# Fitting an antibody to a Roadblock/LAMTOR2 domain

A tyrosine at the start of a target helix lay against methionine, phenylalanine and isoleucine from an antibody's heavy-chain loops. It belonged to a Roadblock/LAMTOR2 domain-containing protein from diatoms (Bacillariophyta).

Target: MAHNQVNEIDELLKDLKKTPGFKAYLILNSDGIVIRWDQVGKQMSYQRAVQHAHHITELYIKSKAHVQELFDPQDRHVENVRVRTEEYEMIISSCGAFTLAVFQEDGRKAESALAEAEAVVV

Starting antibody Fv: VH: QVQLLESGGKLVKPGGSLRLSCAASGFTINYPMLIWIRQAPGKGLEWISYIFQGQDQAIYADSLMGRFTISRDNAKNSLYLQMNSLRTEDTAVYYCAREPPISPRGVKTGKQYAHWGQGTLVTVSS VL: DIVMTQSPLSLPVTPGEPASISCRSSQSLLFDGGFTFFEWYLQKPGQSPQLLIYLASNRASGVPDRFSGSGSGTDFTLKISRVEAEDAGVYYCMQNFDDKITFGGGTKVEIK

Folding the sequences together gives this model.
Amino acid sequence: MAHNQVNEIDELLKDLKKTPGFKAYLILNSDGIVIRWDQVGKQMSYQRAVQHAHHITELYIKSKAHVQELFDPQDRHVENVRVRTEEYEMIISSCGAFTLAVFQEDGRKAESALAEAEAVVV
Amino acid sequence: QVQLLESGGKLVKPGGSLRLSCAASGFTINYPMLIWIRQAPGKGLEWISYIFQGQDQAIYADSLMGRFTISRDNAKNSLYLQMNSLRTEDTAVYYCAREPPISPRGVKTGKQYAHWGQGTLVTVSS
Amino acid sequence: DIVMTQSPLSLPVTPGEPASISCRSSQSLLFDGGFTFFEWYLQKPGQSPQLLIYLASNRASGVPDRFSGSGSGTDFTLKISRVEAEDAGVYYCMQNFDDKITFGGGTKVEIK
Repeated sequence: MAHNQVNEIDELLKDLKKTPGFKAYLILNSDGIVIRWDQVGKQMSYQRAVQHAHHITELYIKSKAHVQELFDPQDRHVENVRVRTEEYEMIISSCGAFTLAVFQEDGRKAESALAEAEAVVV
Repeated sequence: QVQLLESGGKLVKPGGSLRLSCAASGFTINYPMLIWIRQAPGKGLEWISYIFQGQDQAIYADSLMGRFTISRDNAKNSLYLQMNSLRTEDTAVYYCAREPPISPRGVKTGKQYAHWGQGTLVTVSS
Repeated sequence: DIVMTQSPLSLPVTPGEPASISCRSSQSLLFDGGFTFFEWYLQKPGQSPQLLIYLASNRASGVPDRFSGSGSGTDFTLKISRVEAEDAGVYYCMQNFDDKITFGGGTKVEIK
């Protein structure tokens, strides 16, 4: 990666970290190697980032493999994989030679918590 | 191919300061951990500090906290170690290194190297 | 800090014979998901250290298959099935389990 592209990526990632509901991101290269990561609050350790990169890579590779088994050749392109749990949402996307994984708060849970808080006040 | 070259090692009096540089060629984003390690004459390896190429936070060995500062300049493909309040115990060969990438299980890569420079000698003596 | 204890400190070996080096950590190095952040390095005389084994058991690129690493948790072993003259040097274990890296004290392998 040219150093000018690295500076532009740095600025985009700083903006991503400011997005409401953001929890974490990881950037992986084409071999699934974690090259950048961050989270809200306490710094994510390298060892934790490596663990996440392993799972993200397996999920992404297996999702693409299964899509190739299920669909005609012209419909086999996976643009992203989205996994939603009760506490968060994970989005995995390809960006050229890189894979970006973003963890964000589940908006449905935040809205439910707010409604419960309002009911208690009344 | 990544090659690392340390520079800046010299004789310094106790209490002095010194800045080491590590220039990388054949830059690769696949080596995110940038490390300083030292070896006192006749002794084993001692880790000093690391920083990640994409992260600002640095981690230091407890015994060196407050005296040494690691930094990087991605535009110059360089890693630095600022050493202050030097003591005779800081006499060592200082190496810069990049850890091998960790491949996920089930994904094979062609190259699993740690890259170390040749080292630069720092001597702290009256 | 995680203390890495190597044994033996010195290991004279006859060429062609097997060799075994042990490293014990003061706490488990097994990370969630099965990763073991543990490496073996060799420093030949007059050279910088070179990686032999990563993640406890994987050979680095270009490392001969006479080198093998095993172990998990706290007890780790580097084996050389048939020692050659070029294997002489000081072997170091290393952990990167938590935020801080520590090395073992080294095992000097000498060819008799």

Residues were numbered sequentially along each chain, with HC and LC marking the antibody's heavy and light chains. All structures and outcomes were predicted computationally, not measured by experiment.

## Design 1: HC P101K

HC Pro101, in CDR-H3, rested on target Ile33. The swap to lysine was strongly disfavored by the calculation. No reliable pose emerged, so the cause was uncertain, but a long, charged side chain may have suited this hydrophobic spot poorly.

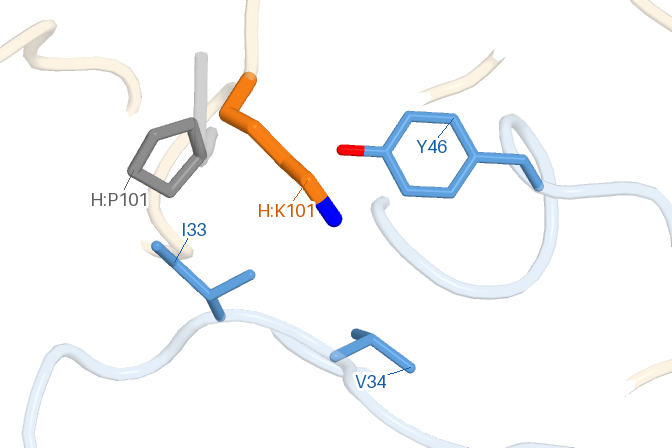
HC P101K, with the old side chain gray, the new one orange, and target Ile33, Val34 and Tyr46 blue. These views use one predicted model apiece and draw its polar contacts as dashes; the text goes by what most predictions agree on, which may be fewer bonds.

## Design 2: LC D32N

LC Asp32, in CDR-L1, formed a salt bridge with target Arg48, and its backbone hydrogen-bonded to target Gln51. With asparagine, predicted binding was essentially unchanged. The neutral residue only grazed target His55, and the pose shifted. New contacts, including a hydrogen bond from HC Tyr50 to target Gln47, may have offset the lost charge pair.

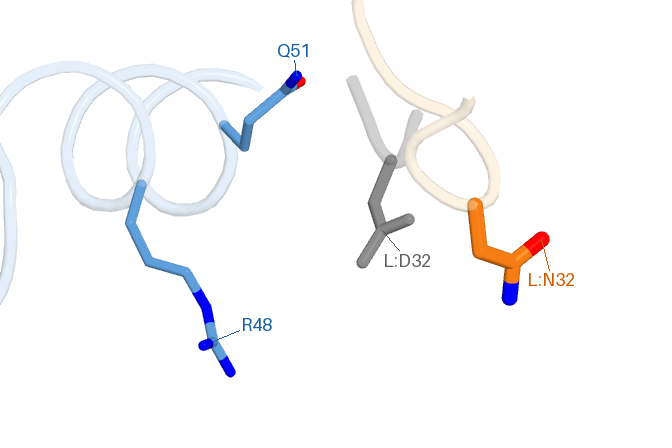
LC D32N beside target Arg48 and Gln51.

## Design 3: LC F31I

The ring of neighboring LC Phe31 lay across Gln47, Arg48 and Gln51 on the target helix. Isoleucine was about equal by the score. It reached only Gln51, while HC Arg105 gained contact with target Ile61. An aromatic ring seemed dispensable here.

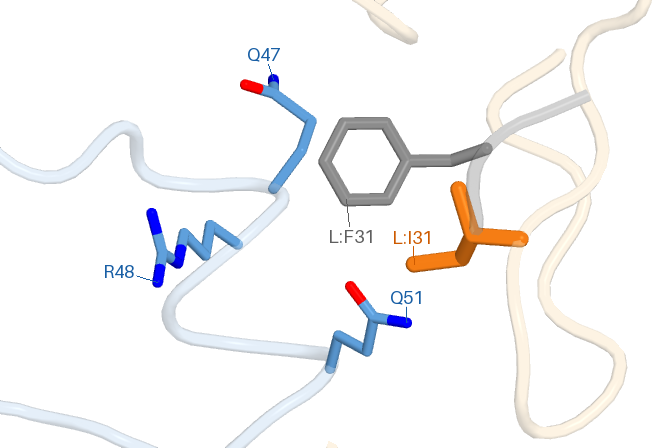
LC F31I with target Gln47, Arg48 and Gln51.

## Design 4: HC I29V

HC Ile29, in CDR-H1, touched Ile35 on a target strand. Shortening it to valine made little difference to predicted binding. Valine found no lasting partner, suggesting that the original contact had contributed little.

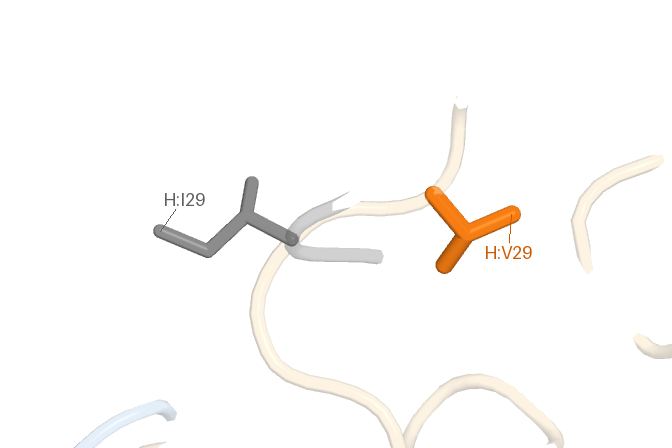
HC I29V, with the old binder overlaid on the new pose and no target residue near enough to draw.

## Design 5: LC F35Y

LC Phe35, in CDR-L1, sat against target Val50 and His54. The calculation had no clear preference when tyrosine replaced it. The new ring kept Val50 but lost His54, a loss perhaps balanced by a new salt bridge between HC Arg105 and target Glu58.

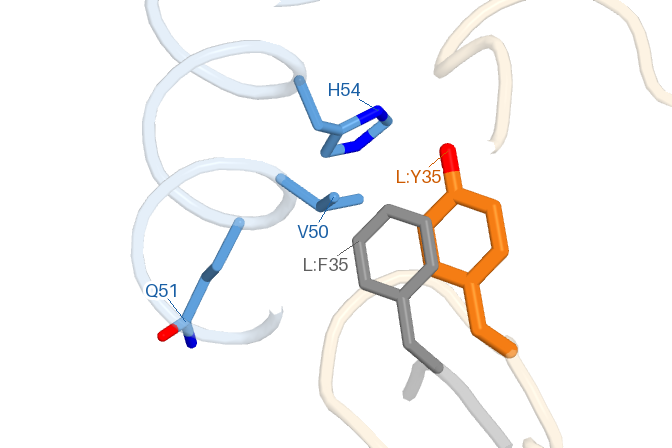
LC F35Y near target Val50, Gln51 and His54.

## Design 6: LC D32S

Serine replaced LC Asp32, the partner of target Arg48 and Gln51. This swap was predicted to weaken binding. Serine hydrogen-bonded to Gln51, but the salt bridge disappeared, as did a hydrogen bond from LC Asn96 to target Gln47. Since asparagine had been tolerated, losing the charge was probably costly only without compensating contacts.

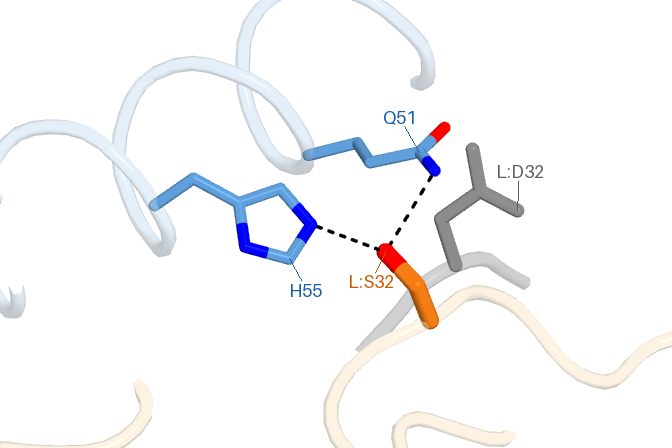
LC D32S near target Gln51 and His55, with the old binder overlaid on the new pose.

## Design 7: LC F31L

The starting antibody was still the best design so far when leucine replaced LC Phe31, over target Gln47, Arg48 and Gln51. Predicted binding improved, and the swap was kept. Leucine retained Gln47 and Gln51 and added no contacts, so contacts alone did not explain the gain. Its flexible aliphatic shape may have fitted the helix more comfortably than a flat ring.

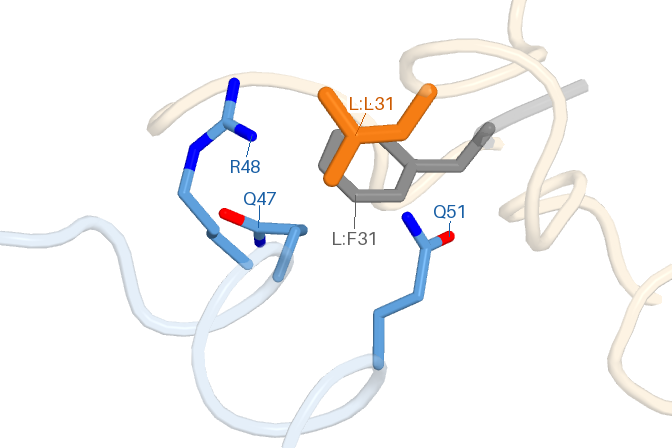
LC F31L against target Gln47, Arg48 and Gln51.

## Design 8: LC L31V

The new LC Leu31, resting on target Gln47 and Gln51, gave way to valine. The calculation predicted a large destabilization of the complex, so leucine stayed. Like isoleucine, valine reached only Gln51. Branching next to the backbone may have hindered both from reaching Gln47, with the smaller valine also covering less surface.

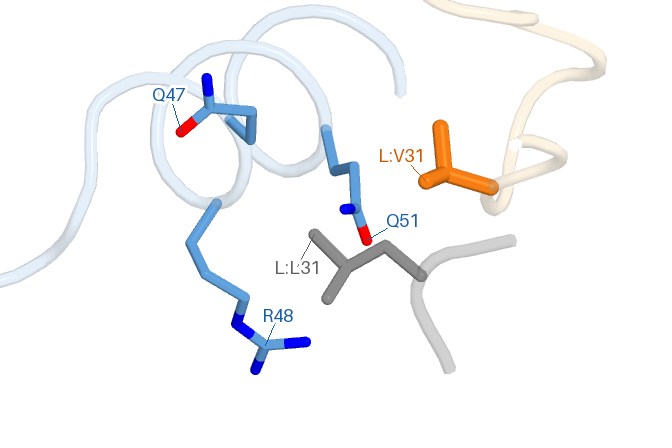
LC L31V alongside target Gln47, Arg48 and Gln51.

## Design 9: HC P104A

In the best design so far, HC Pro104 of CDR-H3 leaned on target His54. Alanine was predicted to stabilize the complex and was carried forward. It nestled against target Ala53, and its backbone hydrogen-bonded to His54 and to the backbone of target Gly32. Removing proline's ring freed an amide NH and loosened the backbone, which plausibly allowed this pairing.

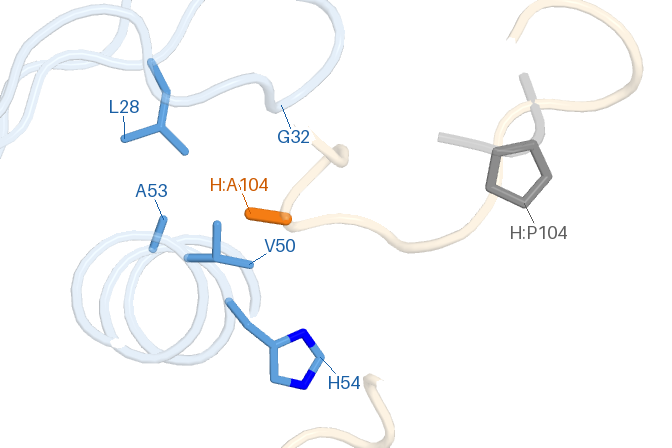
HC P104A among target Leu28, Gly32, Val50, Ala53 and His54, with the old binder overlaid on the new pose.

## Design 10: HC I102V

Nearby HC Ile102 now hydrogen-bonded through its backbone to target Tyr46. Valine left predicted binding about the same and was not adopted. The bond persisted, presumably because it did not depend on isoleucine's extra carbon.

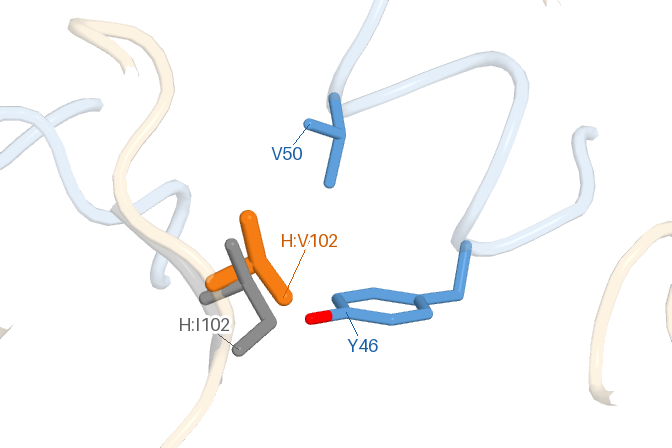
HC I102V beside target Tyr46 and Val50.

## Design 11: LC F37W

LC Phe37, in CDR-L1, contacted target Gln47 and Val50. Tryptophan was favored by the calculation and joined the best design so far. It kept those contacts, extended to target Tyr46 and hydrogen-bonded to target Gln51. LC Leu31 also gained contacts with target Arg48 and Gln51, and LC Asp32 recovered a salt bridge to Arg48 that had lapsed. The indole probably helped by offering both a broader face and an NH donor.

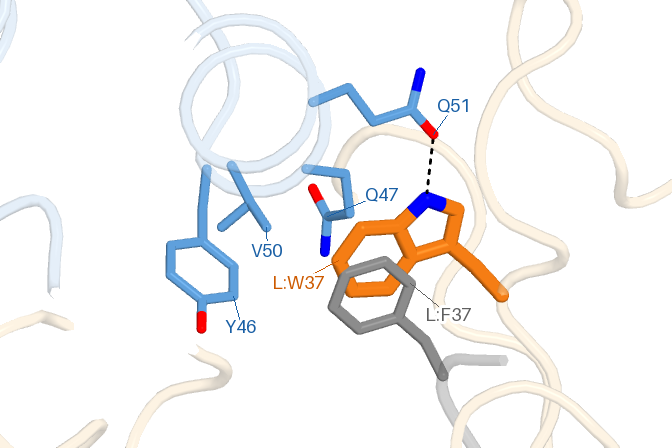
LC F37W with target Tyr46, Gln47, Val50 and Gln51.

## Design 12: HC P101L

HC Pro101, still against target Ile33, was swapped for leucine. Predicted binding was reduced, and proline remained. Leucine also touched Ile33, but LC Trp37 lost its contact with target Tyr46, and both it and LC Leu31 lost hydrogen bonds to target Gln51. Together with the lysine result, this suggested that proline's compact, rigid shape helped align the wider interface.

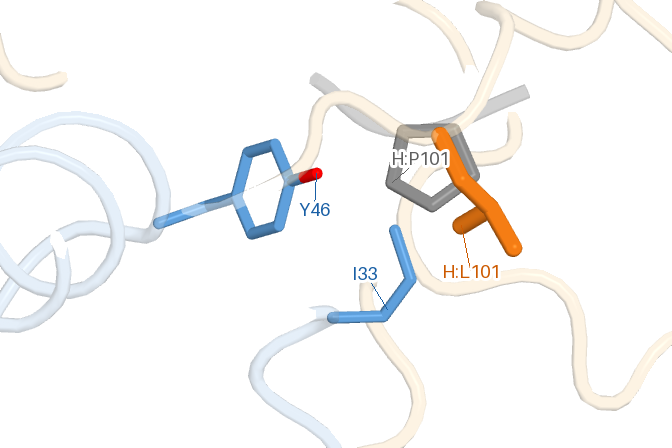
HC P101L near target Ile33 and Tyr46.

## Design 13: HC F52G

HC Phe52, in CDR-H2, lay against target Trp37 and Tyr46. Glycine was inferior by the score and was dropped. It made no persistent contact, and HC Gln55 lost its hold on target Trp37. HC Gln53 picked up contacts with target Ile35 and Trp37, but apparently could not replace the aromatic packing.

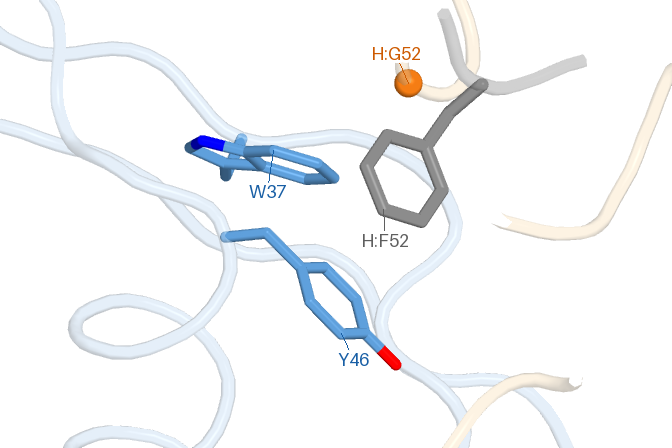
HC F52G beside target Trp37 and Tyr46.

## Design 14: HC A104V

HC Ala104 engaged target Gly32, Ala53 and His54. The swap to valine was roughly neutral in the calculation, so alanine stayed. Valine preserved the backbone hydrogen bonds and added packing against target His54 and Thr57. Those bonds therefore seemed to matter more than extra bulk.

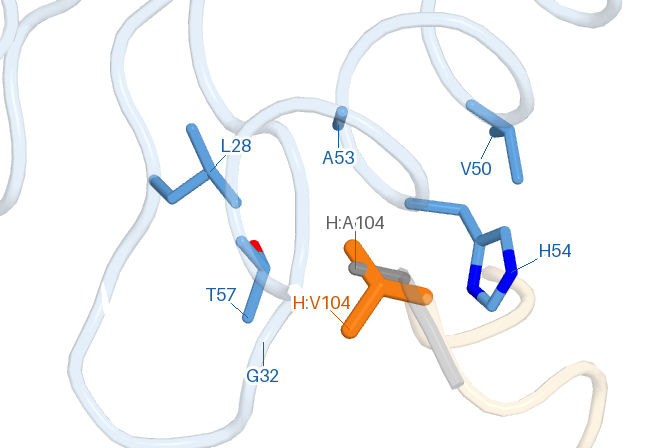
HC A104V among target Leu28, Gly32, Val50, Ala53, His54 and Thr57.

## What the target wanted from a binder

Design 11 was the best overall. It combined LC F31L, HC P104A and LC F37W, and its predicted binding was greatly improved over the start, with a confidently modelled interface.

Final antibody Fv: VH: QVQLLESGGKLVKPGGSLRLSCAASGFTINYPMLIWIRQAPGKGLEWISYIFQGQDQAIYADSLMGRFTISRDNAKNSLYLQMNSLRTEDTAVYYCAREPPISARGVKTGKQYAHWGQGTLVTVSS VL: DIVMTQSPLSLPVTPGEPASISCRSSQSLLLDGGFTWFEWYLQKPGQSPQLLIYLASNRASGVPDRFSGSGSGTDFTLKISRVEAEDAGVYYCMQNFDDKITFGGGTKVEIK

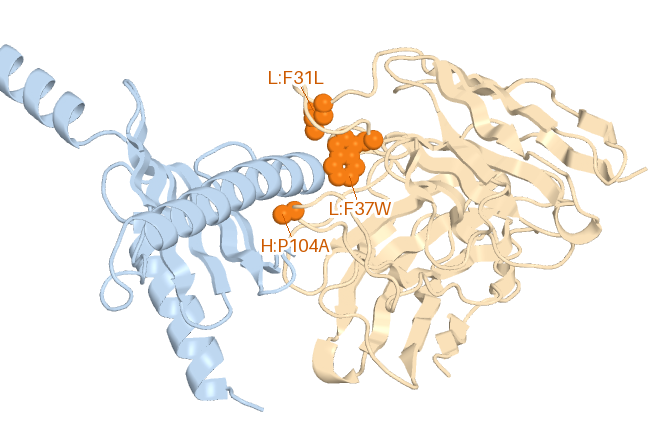
The final complex, with the target pale blue, the binder pale orange and side chains that differed from the start as orange spheres.

Along the target helix from Tyr46 to His54, the predictions favored leucine at LC 31, tryptophan at LC 37 and a broad spread of packing and hydrogen bonds. Either phenylalanine or tyrosine served at LC 35. Aspartate at LC 32 paired with target Arg48, although asparagine was tolerated in a shifted pose.

On the heavy chain, they favored an aromatic ring at HC 52 against target Trp37 and Tyr46, and proline at HC 101 against target Ile33. HC 104 did best with a small residue, alanine or valine, whose backbone could bond to target Gly32.

The predictions argued against valine at LC 31, serine at LC 32, glycine at HC 52, and leucine or especially lysine at HC 101.